# Mutating a minibinder against a FixG domain

The starting design is a helical minibinder of 63 residues, set against the FixG C-terminal immunoglobulin-like domain-containing protein from Altibacter. All structures and binding outcomes here are computational estimates, and none has been measured.

Target sequence: MFSSQIIAQNCNSELKVLKNRNARSVAENDGTQFTFQLINNATSAQTYTIRTEMSNKVFKVKGKVPKRLGPNQNLTRTVLKNRAQIQYITVPAGATVTFQVQVTVPPNTPVNHWGGIDVTATSDMCPNNNISTLLRLYVSDASAE

Starting binder: QSPFGRRFYRAFGRRGYRKYRRFRRRAQQQDDDDDELVAILEQMTPQEVLRFLKSYEAADADQ

Predicted starting complex, target first:
Amino acid sequence: MFSSQIIAQNCNSELKVLKNRNARSVAENDGTQFTFQLINNATSAQTYTIRTEMSNKVFKVKGKVPKRLGPNQNLTRTVLKNRAQIQYITVPAGATVTFQVQVTVPPNTPVNHWGGIDVTATSDMCPNNNISTLLRLYVSDASAE
Amino acid sequence: QSPFGRRFYRAFGRRGYRKYRRFRRRAQQQDDDDDELVAILEQMTPQEVLRFLKSYEAADADQ
């Protein structure tokens, strides 16, 4: 019996943003909502824990947009399904479930900086192997409009 | 004209499209990481990209 193959089959999962819309530009004091597809390609149901964290990754940008400070670390995130805040999602074998991540830009968030958000799904069948997707938000200066 | 470029042209006409193309050309001429920036911007709607460009140009002018 090959346990690594069994683990891989049980965790055959995908986490995608609908239409690959992983990046947004949002004015300060505003927000956006990302729709995710959580896909269970395994042969059994899986229950996923959904987490969001601000990313420490530096978006590589040449001197075209100055990075006066590091990435924004203060964006507000809420995981939603059917307009209710959730933490856990059970997906039947072979099924796809959608959920949303609402992101808002608090007052005094630095403008002209990117914010990265790691959205992570961890299956109860594979607690040591998560899947993640990086979201990117550019916080625009509303006065420049 | 790329599929994103066509959507941008439909939304903002010739002047808006020329602004986007100018930015894209400058970004692609500097180094390899600028192709990543263009690919990321093309995940946005045309309205979001225009918002980015206006804010970006205003910030650049203030340096």

The binder docks mainly through its third and fourth helices. Its Leu37, Ile40, Leu41, Met44 and Phe52 cover an aromatic patch formed by the target's Phe59, Trp114 and Tyr138. Around them, binder Gln43, Arg51 and Ser55 hydrogen-bond to the target's backbone, while Glu36 and Glu48 pair with target arginines. Each trial mutates the best design so far, called the incumbent.

## Trial 1: D31E, Q43R, Y56L

Carrying D31E, Q43R and Y56L, the binder forms a weaker predicted interaction than the incumbent. Arg43 trades glutamine's hydrogen bonds with target Arg21 and Ala23 for one with Asn22, and Glu31, in a loop, loses touch with target Lys62. Leu56 finds target Pro66 and binder Glu48 gains a salt bridge to target Arg24, apparently too little compensation.

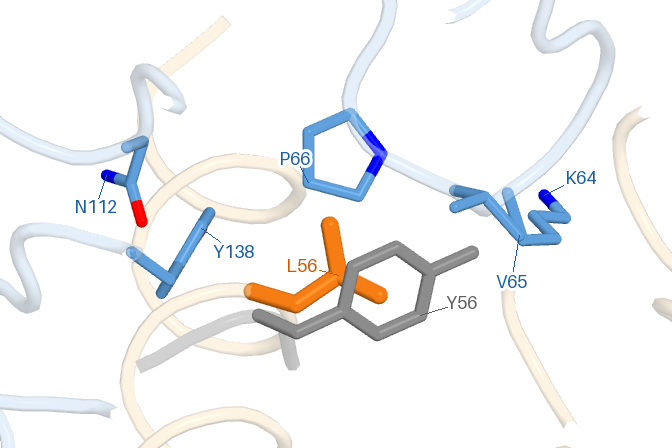
Y56L near target Pro66, Asn112 and Tyr138, with the old side chain gray, the new one orange and target residues blue. Here and below, any dashes link polar atoms that lie close in one sampled model; the text goes by what most predictions agree on, which may be fewer bonds.

## Trial 2: I40D, Q43H

If I40D and Q43H go ahead, the incumbent is expected to be the better binder by far. The variant cannot be placed reliably. Ile40, on the third helix, normally rests against target Phe59, Trp114 and Arg136, and burying a charge beside those rings is probably costly, though His43 may contribute.

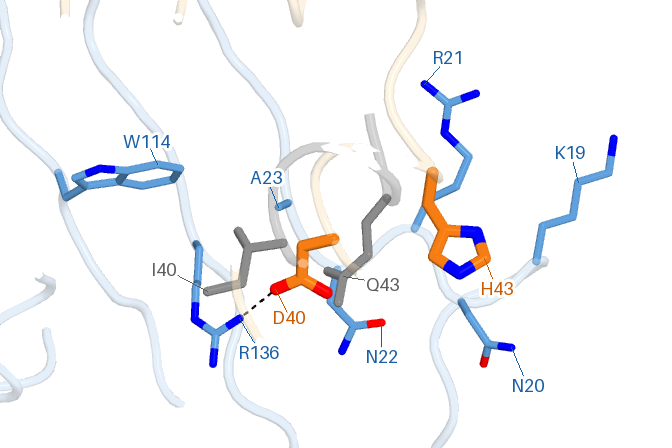
Q43H and I40D with target Arg21, Ala23, Trp114 and Arg136.

## Trial 3: K19R, D60E

Modelling of K19R and D60E against the target places the variant above the incumbent. Position 19, on the second helix, has no lasting contact either way, and Glu60, on the fourth, only grazes target Arg68. The longer acid may feel that positive charge better, but the contacts don't really explain the gain. Both mutations carry forward.

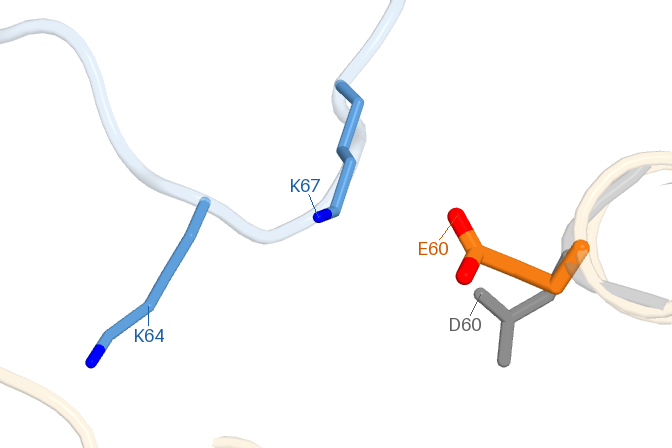
D60E with target Lys64 and Lys67.

## Trial 4: Q30L, D34G, E36P

Introduced into this binder, Q30L, D34G and E36P are roughly neutral for predicted binding, so the incumbent stays. Its Glu36 now lies against target Phe59 and Lys60, hydrogen-bonding to the latter's backbone. Proline gives this up, perhaps offset by a new salt bridge from binder Asp35 to target Arg136. Leu30 just brushes the target, and Gly34 stays clear.

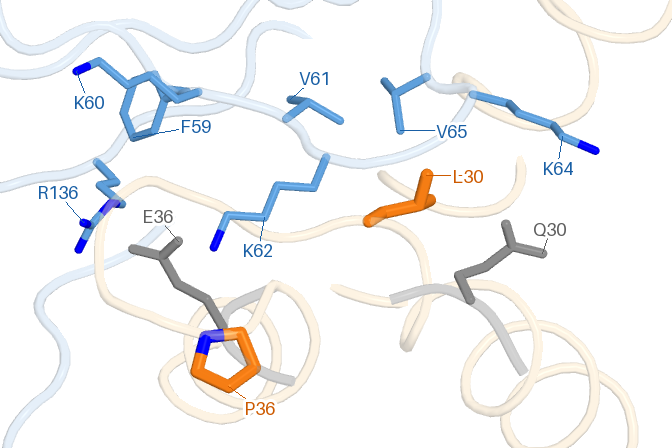
E36P and Q30L with target Phe59, Lys60, Lys64 and Arg136.

## Trial 5: Q30N, D32E

With Q30N and D32E, the binder is predicted to bind about as strongly as the incumbent, which is kept. Both swaps preserve the chemistry at positions with no stable hold on the target. Binder Phe52 slips off target Trp114 at no evident cost.

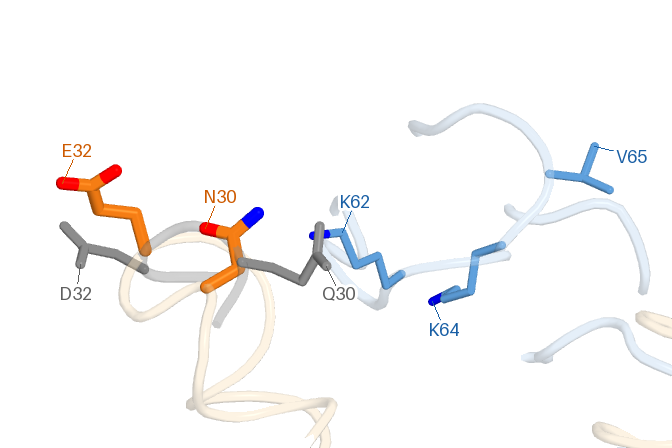
Q30N and D32E with target Lys62, Lys64 and Val65.

## Trial 6: E36R, Q43K

Introduced together, E36R and Q43K compromise the computed affinity. Arg36 loses the bond to target Lys60, and Lys43 only skims the stretch from target Asn20 to Ala23, where glutamine forms hydrogen bonds. Both target regions already carry positive charges, so adding more plausibly hurts.

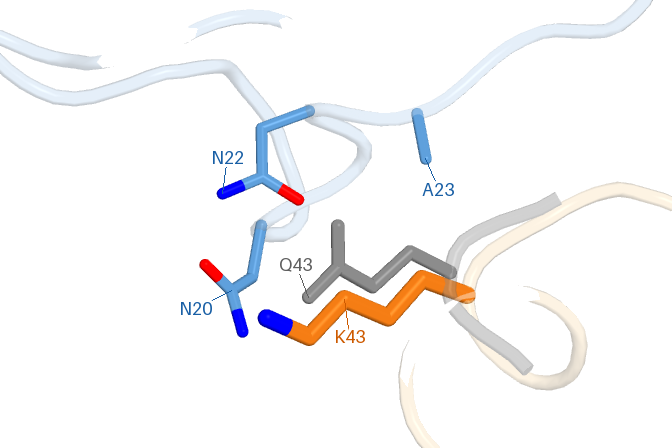
Q43K with target Asn20, Asn22 and Ala23.

## Trial 7: Q43Y, E48K, R51W

Carrying Q43Y, E48K and R51W, the binder forms a far weaker modelled interaction than the incumbent. No trustworthy placement emerges, leaving only the old contacts as clues. Bulky rings replace side chains that bond to the backbone of target Ala23 and Ser25, and Lys48 reverses a charge beside target Arg24. Any of these could be responsible.

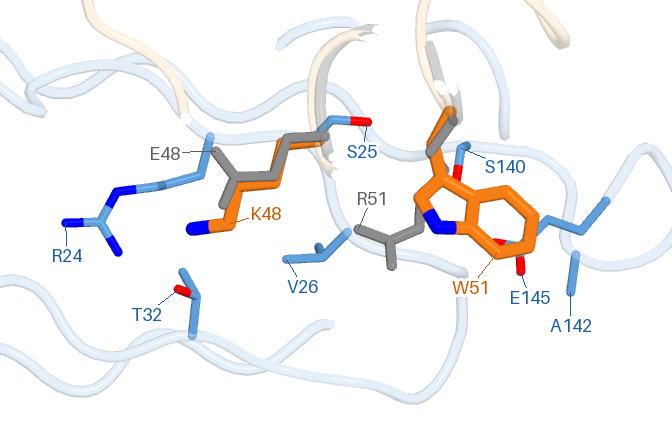
R51W and E48K, laid onto the earlier design's pose, with target Arg24, Ser25 and Glu145.

## Trial 8: M44L, Y56E

If M44L and Y56E go ahead, the incumbent remains much the better predicted binder. Met44, in the loop between the docking helices, spans target Ala23, Arg24, Ser25 and Trp114. Branched leucine misses Ser25 and Trp114, probably for lack of reach. Glu56 gains a salt bridge to target Arg68 but gives up tyrosine's light contact with Asn112 and Tyr138.

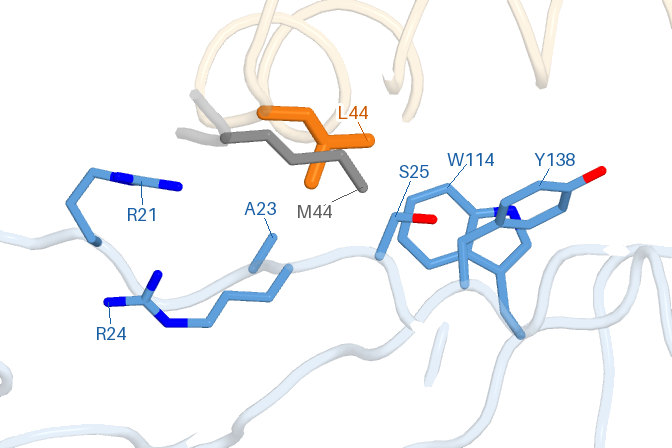
M44L with target Ala23, Arg24, Ser25 and Trp114.

## Trial 9: D33T, R51Y, Q63W

Modelling places D33T, R51Y and Q63W far below the incumbent. Arg51, on the fourth helix, bonds to the backbone of target Ser25 and forms a salt bridge with Glu145. Tyrosine merely leans on Glu145, a likely source of the loss. In the binder's loops, Thr33 remains marginal and Trp63 settles against target Arg68.

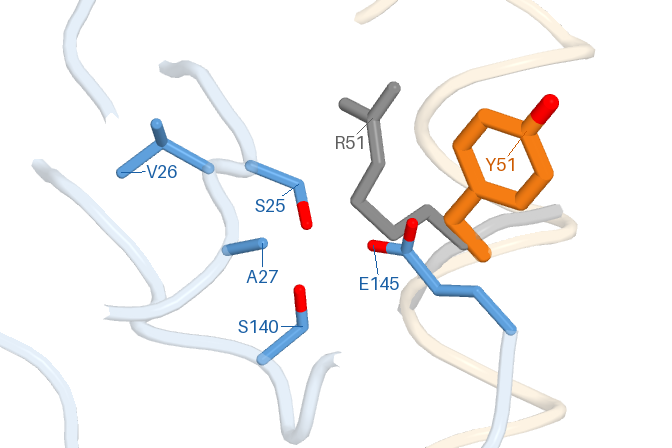
R51Y with target Ser25, Ser140 and Glu145.

## Trial 10: E36L, E60R, Q63A

In this binder, E36L, E60R and Q63A are a large setback for predicted binding. Leu36 still meets target Phe59, but its side chain cannot hydrogen-bond to Lys60. Positions 60 and 63 both lose their faint contact with target Arg68, which the binder's new arginine may repel.

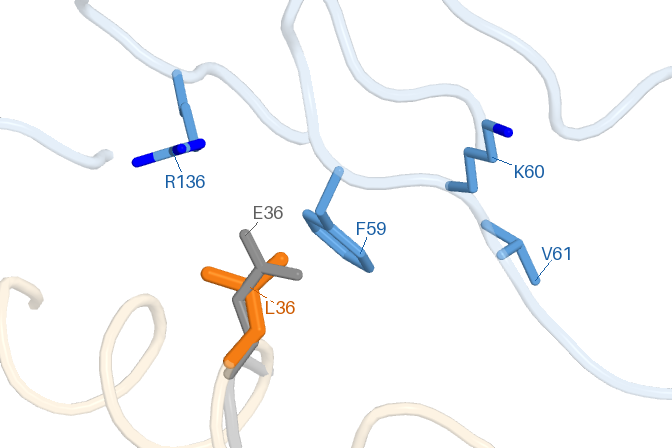
E36L with target Phe59, Lys60 and Val61.

## Trial 11: E36N, S55R

Evaluated with E36N and S55R, the binder is expected to bind far more weakly than the incumbent. Asn36 lets go of the target, while Arg55 swaps serine's hydrogen bonds with target Asn112 and Asp141 for a salt bridge to Asp141. The binder shifts, perhaps to fit the larger side chain, and its Gln43 and Arg51 lose their bonds to target Arg21 and Ser25.

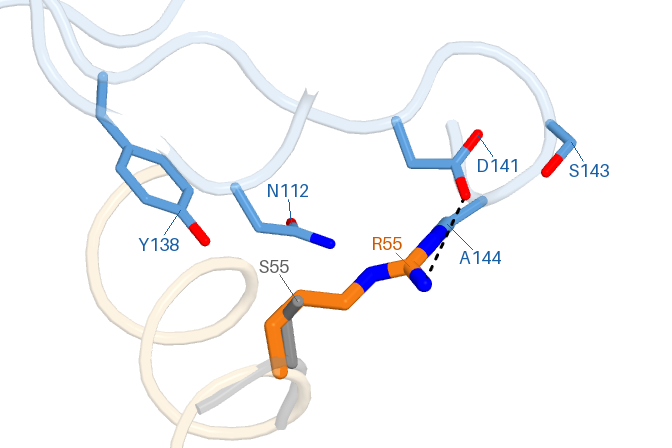
S55R with target Asn112, Asp141 and Ala144, the old binder laid onto the new pose.

## Trial 12: Q43Y, M44F, F52I

Introduced into the binder, Q43Y, M44F and F52I severely compromise predicted affinity. The docking is too uncertain to read. Neighbouring rings at positions 43 and 44 may crowd the target strand around Ala23, while Ile52 removes a ring that rests on target Trp114 and Tyr138.

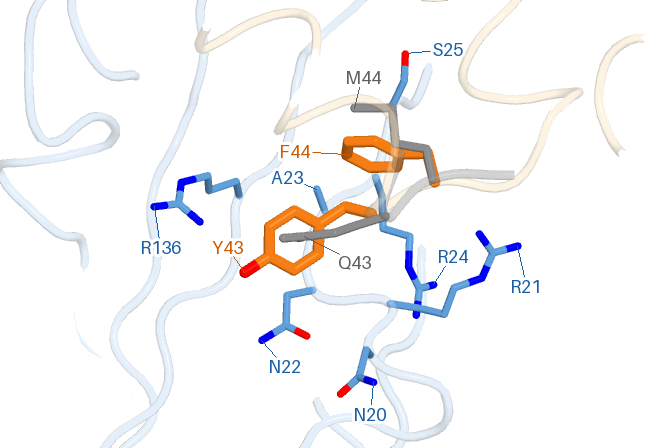
M44F and Q43Y, laid onto the earlier design's pose, with target Arg21, Ala23 and Arg24.

## Trial 13: F23W, E36K, Y56F

Carrying F23W, E36K and Y56F, the binder forms a weaker computed interaction than the incumbent. Position 23 stays off the interface, and Phe56, lacking the hydroxyl, lies on target Pro66. Lys36 abandons target Phe59 and Lys60, making a charge reversal beside this lysine-rich loop a reasonable suspect.

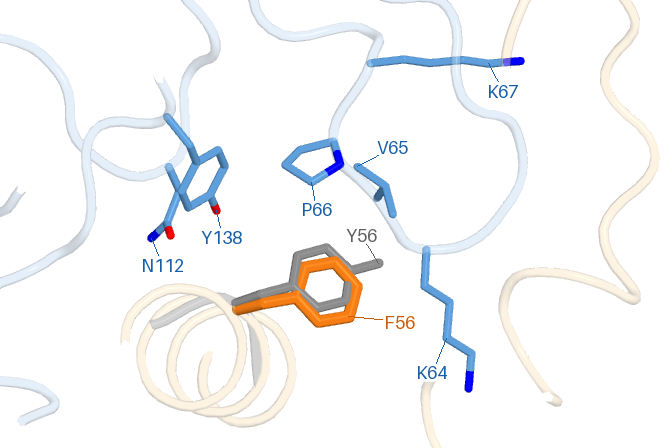
Y56F with target Pro66, Asn112 and Tyr138.

## Trial 14: E36K, F52M, A58S

If E36K, F52M and A58S go ahead, the incumbent is predicted to be the better binder. Met52 preserves the packing against target Trp114 and Tyr138, and Ser58, like alanine, hardly reaches target Ala144. Lys36 again detaches, and binder Gln43 loses its bond to target Ala23. The repeat points toward E36K without isolating it.

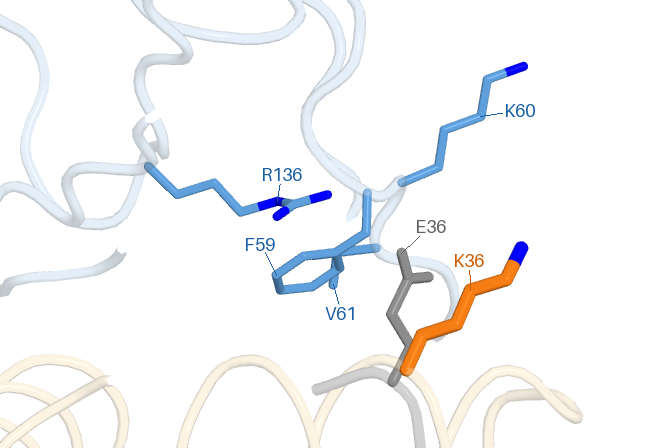
E36K with target Phe59, Lys60 and Arg136.

## Trial 15: Q43W, Y56V

Modelling of Q43W and Y56V puts the pair far below the incumbent. Trp43 keeps its main-chain bond to target Arg21 and leans on Asn20, but the bond to Ala23 disappears with glutamine's amide. Val56 grazes the same residues as tyrosine, although its smaller size and poorer fit to a helix could also matter.

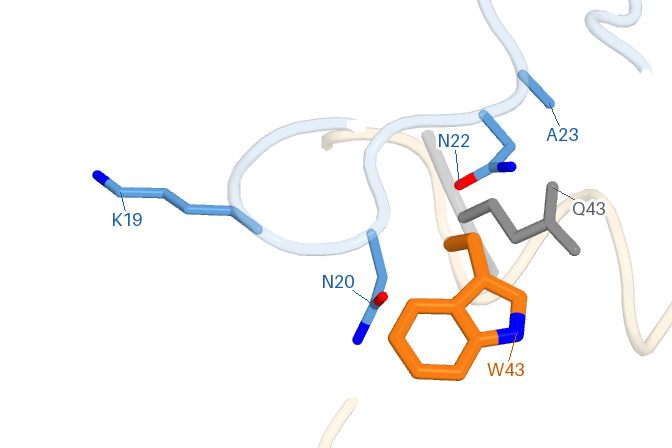
Q43W with target Asn20, Asn22 and Ala23.

## Trial 16: K54E, Y56Q, A58E

Introduced into the fourth helix, K54E, Y56Q and A58E are a major setback for modelled binding. Glu54 loses lysine's light contact with target Ala144 and Glu145, while Gln56 and Glu58 only skim the surface. The added acids may repel target Glu145. Elsewhere, binder Gln43 and Arg51 lose their bonds to target Arg21 and Ser25.

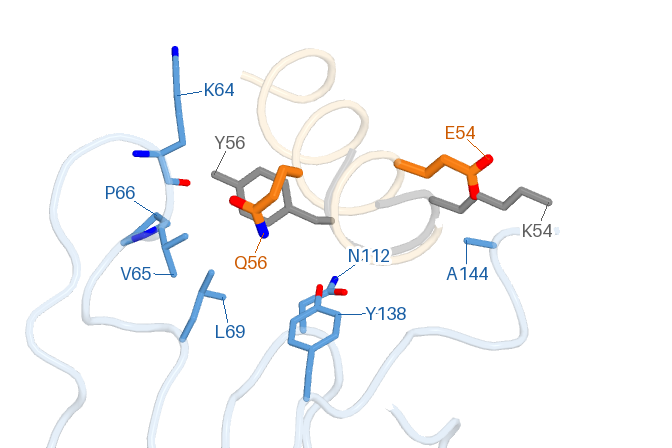
Y56Q and K54E with target Leu69, Tyr138 and Ala144.

## Trial 17: I40L, R51Y

With I40L and R51Y, the binder is predicted to bind far more weakly than the incumbent. Leu40 keeps target Trp114 and Arg136 but exchanges Phe59 for Ala23, and Tyr51 forfeits arginine's polar bonds. The pose moves, and binder Leu41 leaves target Trp114. Since R51Y also features in an earlier large loss, leucine's share is unclear.

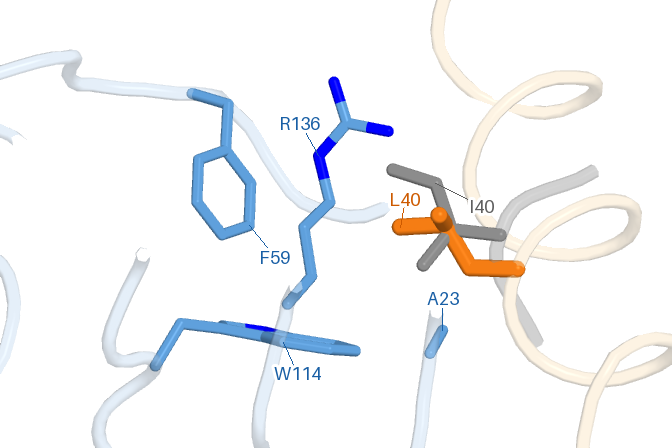
I40L with target Ala23, Phe59, Trp114 and Arg136.

## Trial 18: E36I, L37I, Y56M

Together, E36I, L37I and Y56M give a sharply reduced computed affinity. Ile36 loses the bond to target Lys60, Ile37 moves from target Phe59 and Trp114 to Val61, and Met56 stays peripheral. Binder Leu41 and Gln43 also release target Trp114 and Ala23, suggesting that adjacent beta-branched residues seat the third helix poorly.

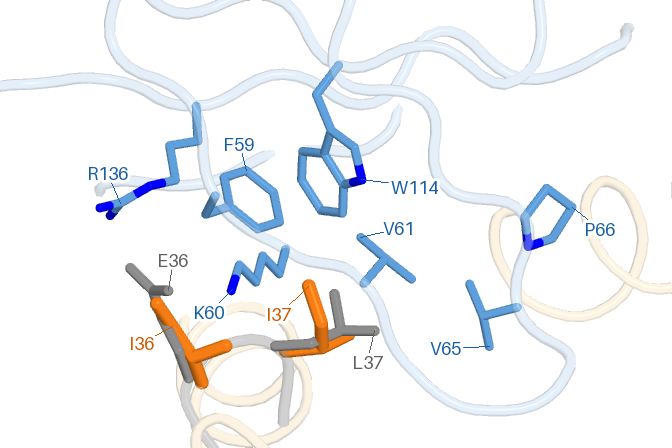
E36I and L37I with target Phe59, Val61 and Trp114.

## Trial 19: D34A, V38I, R51Q

Carrying D34A, V38I and R51Q, the binder forms a stronger predicted interaction than the incumbent. Gln51 gives up the salt bridge to target Glu145 but still hydrogen-bonds to Ser25 and touches Ser140. Binder Lys54 and Ser55 gain packing on target Ala144 and Asp141, while binder Phe52 leaves target Trp114. The shorter glutamine may let the fourth helix settle closer, though Ala34 and Ile38, both off the interface, could help by steadying the third. All three mutations are kept.

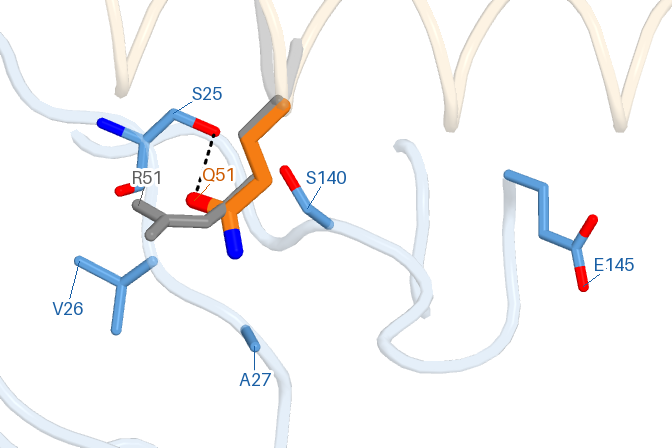
R51Q with target Ser25, Ser140 and Glu145.

## The final design

The best design combines K19R, D34A, V38I, R51Q and D60E. It is predicted to bind far better than the start, with a confidently modelled interface.

Final binder: QSPFGRRFYRAFGRRGYRRYRRFRRRAQQQDDDADELIAILEQMTPQEVLQFLKSYEAAEADQ

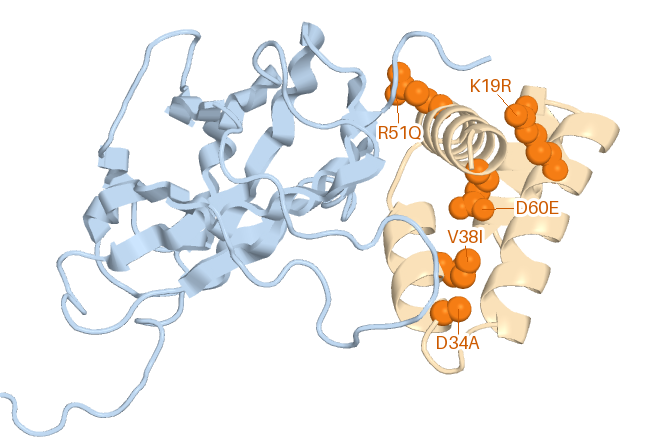
The final complex, with the target pale blue, the binder pale orange and side chains that differ from the start as orange spheres.

## What this target wants

Because mutations always come in groups here, preferences at single positions are inferences. The predictions favor a hydrophobic centre of binder Leu37, Ile40, Leu41, Met44 and Phe52 over target Phe59, Trp114 and Tyr138. Shape seems to count, since even conservative swaps at positions 37, 40 and 44 accompany large losses.

Around that centre, they favor hydrogen bonds from modestly sized side chains: glutamine at 43 for target Ala23, glutamine at 51 for target Ser25, and serine at 55 for target Asn112 and Asp141. Glutamate at 36 suits the loop around target Lys60, although proline is tolerated in a variant where binder Asp35 gains a salt bridge. At the rim, the favored design has Lys54, Tyr56 and Glu60, and every variant replacing that tyrosine fares worse.

The predictions argue against a charge at binder position 40, aromatic rings at 43 or 51, a long side chain at 55, and positive charges at 36, 43, 48 or 60, near the target's own lysines and arginines.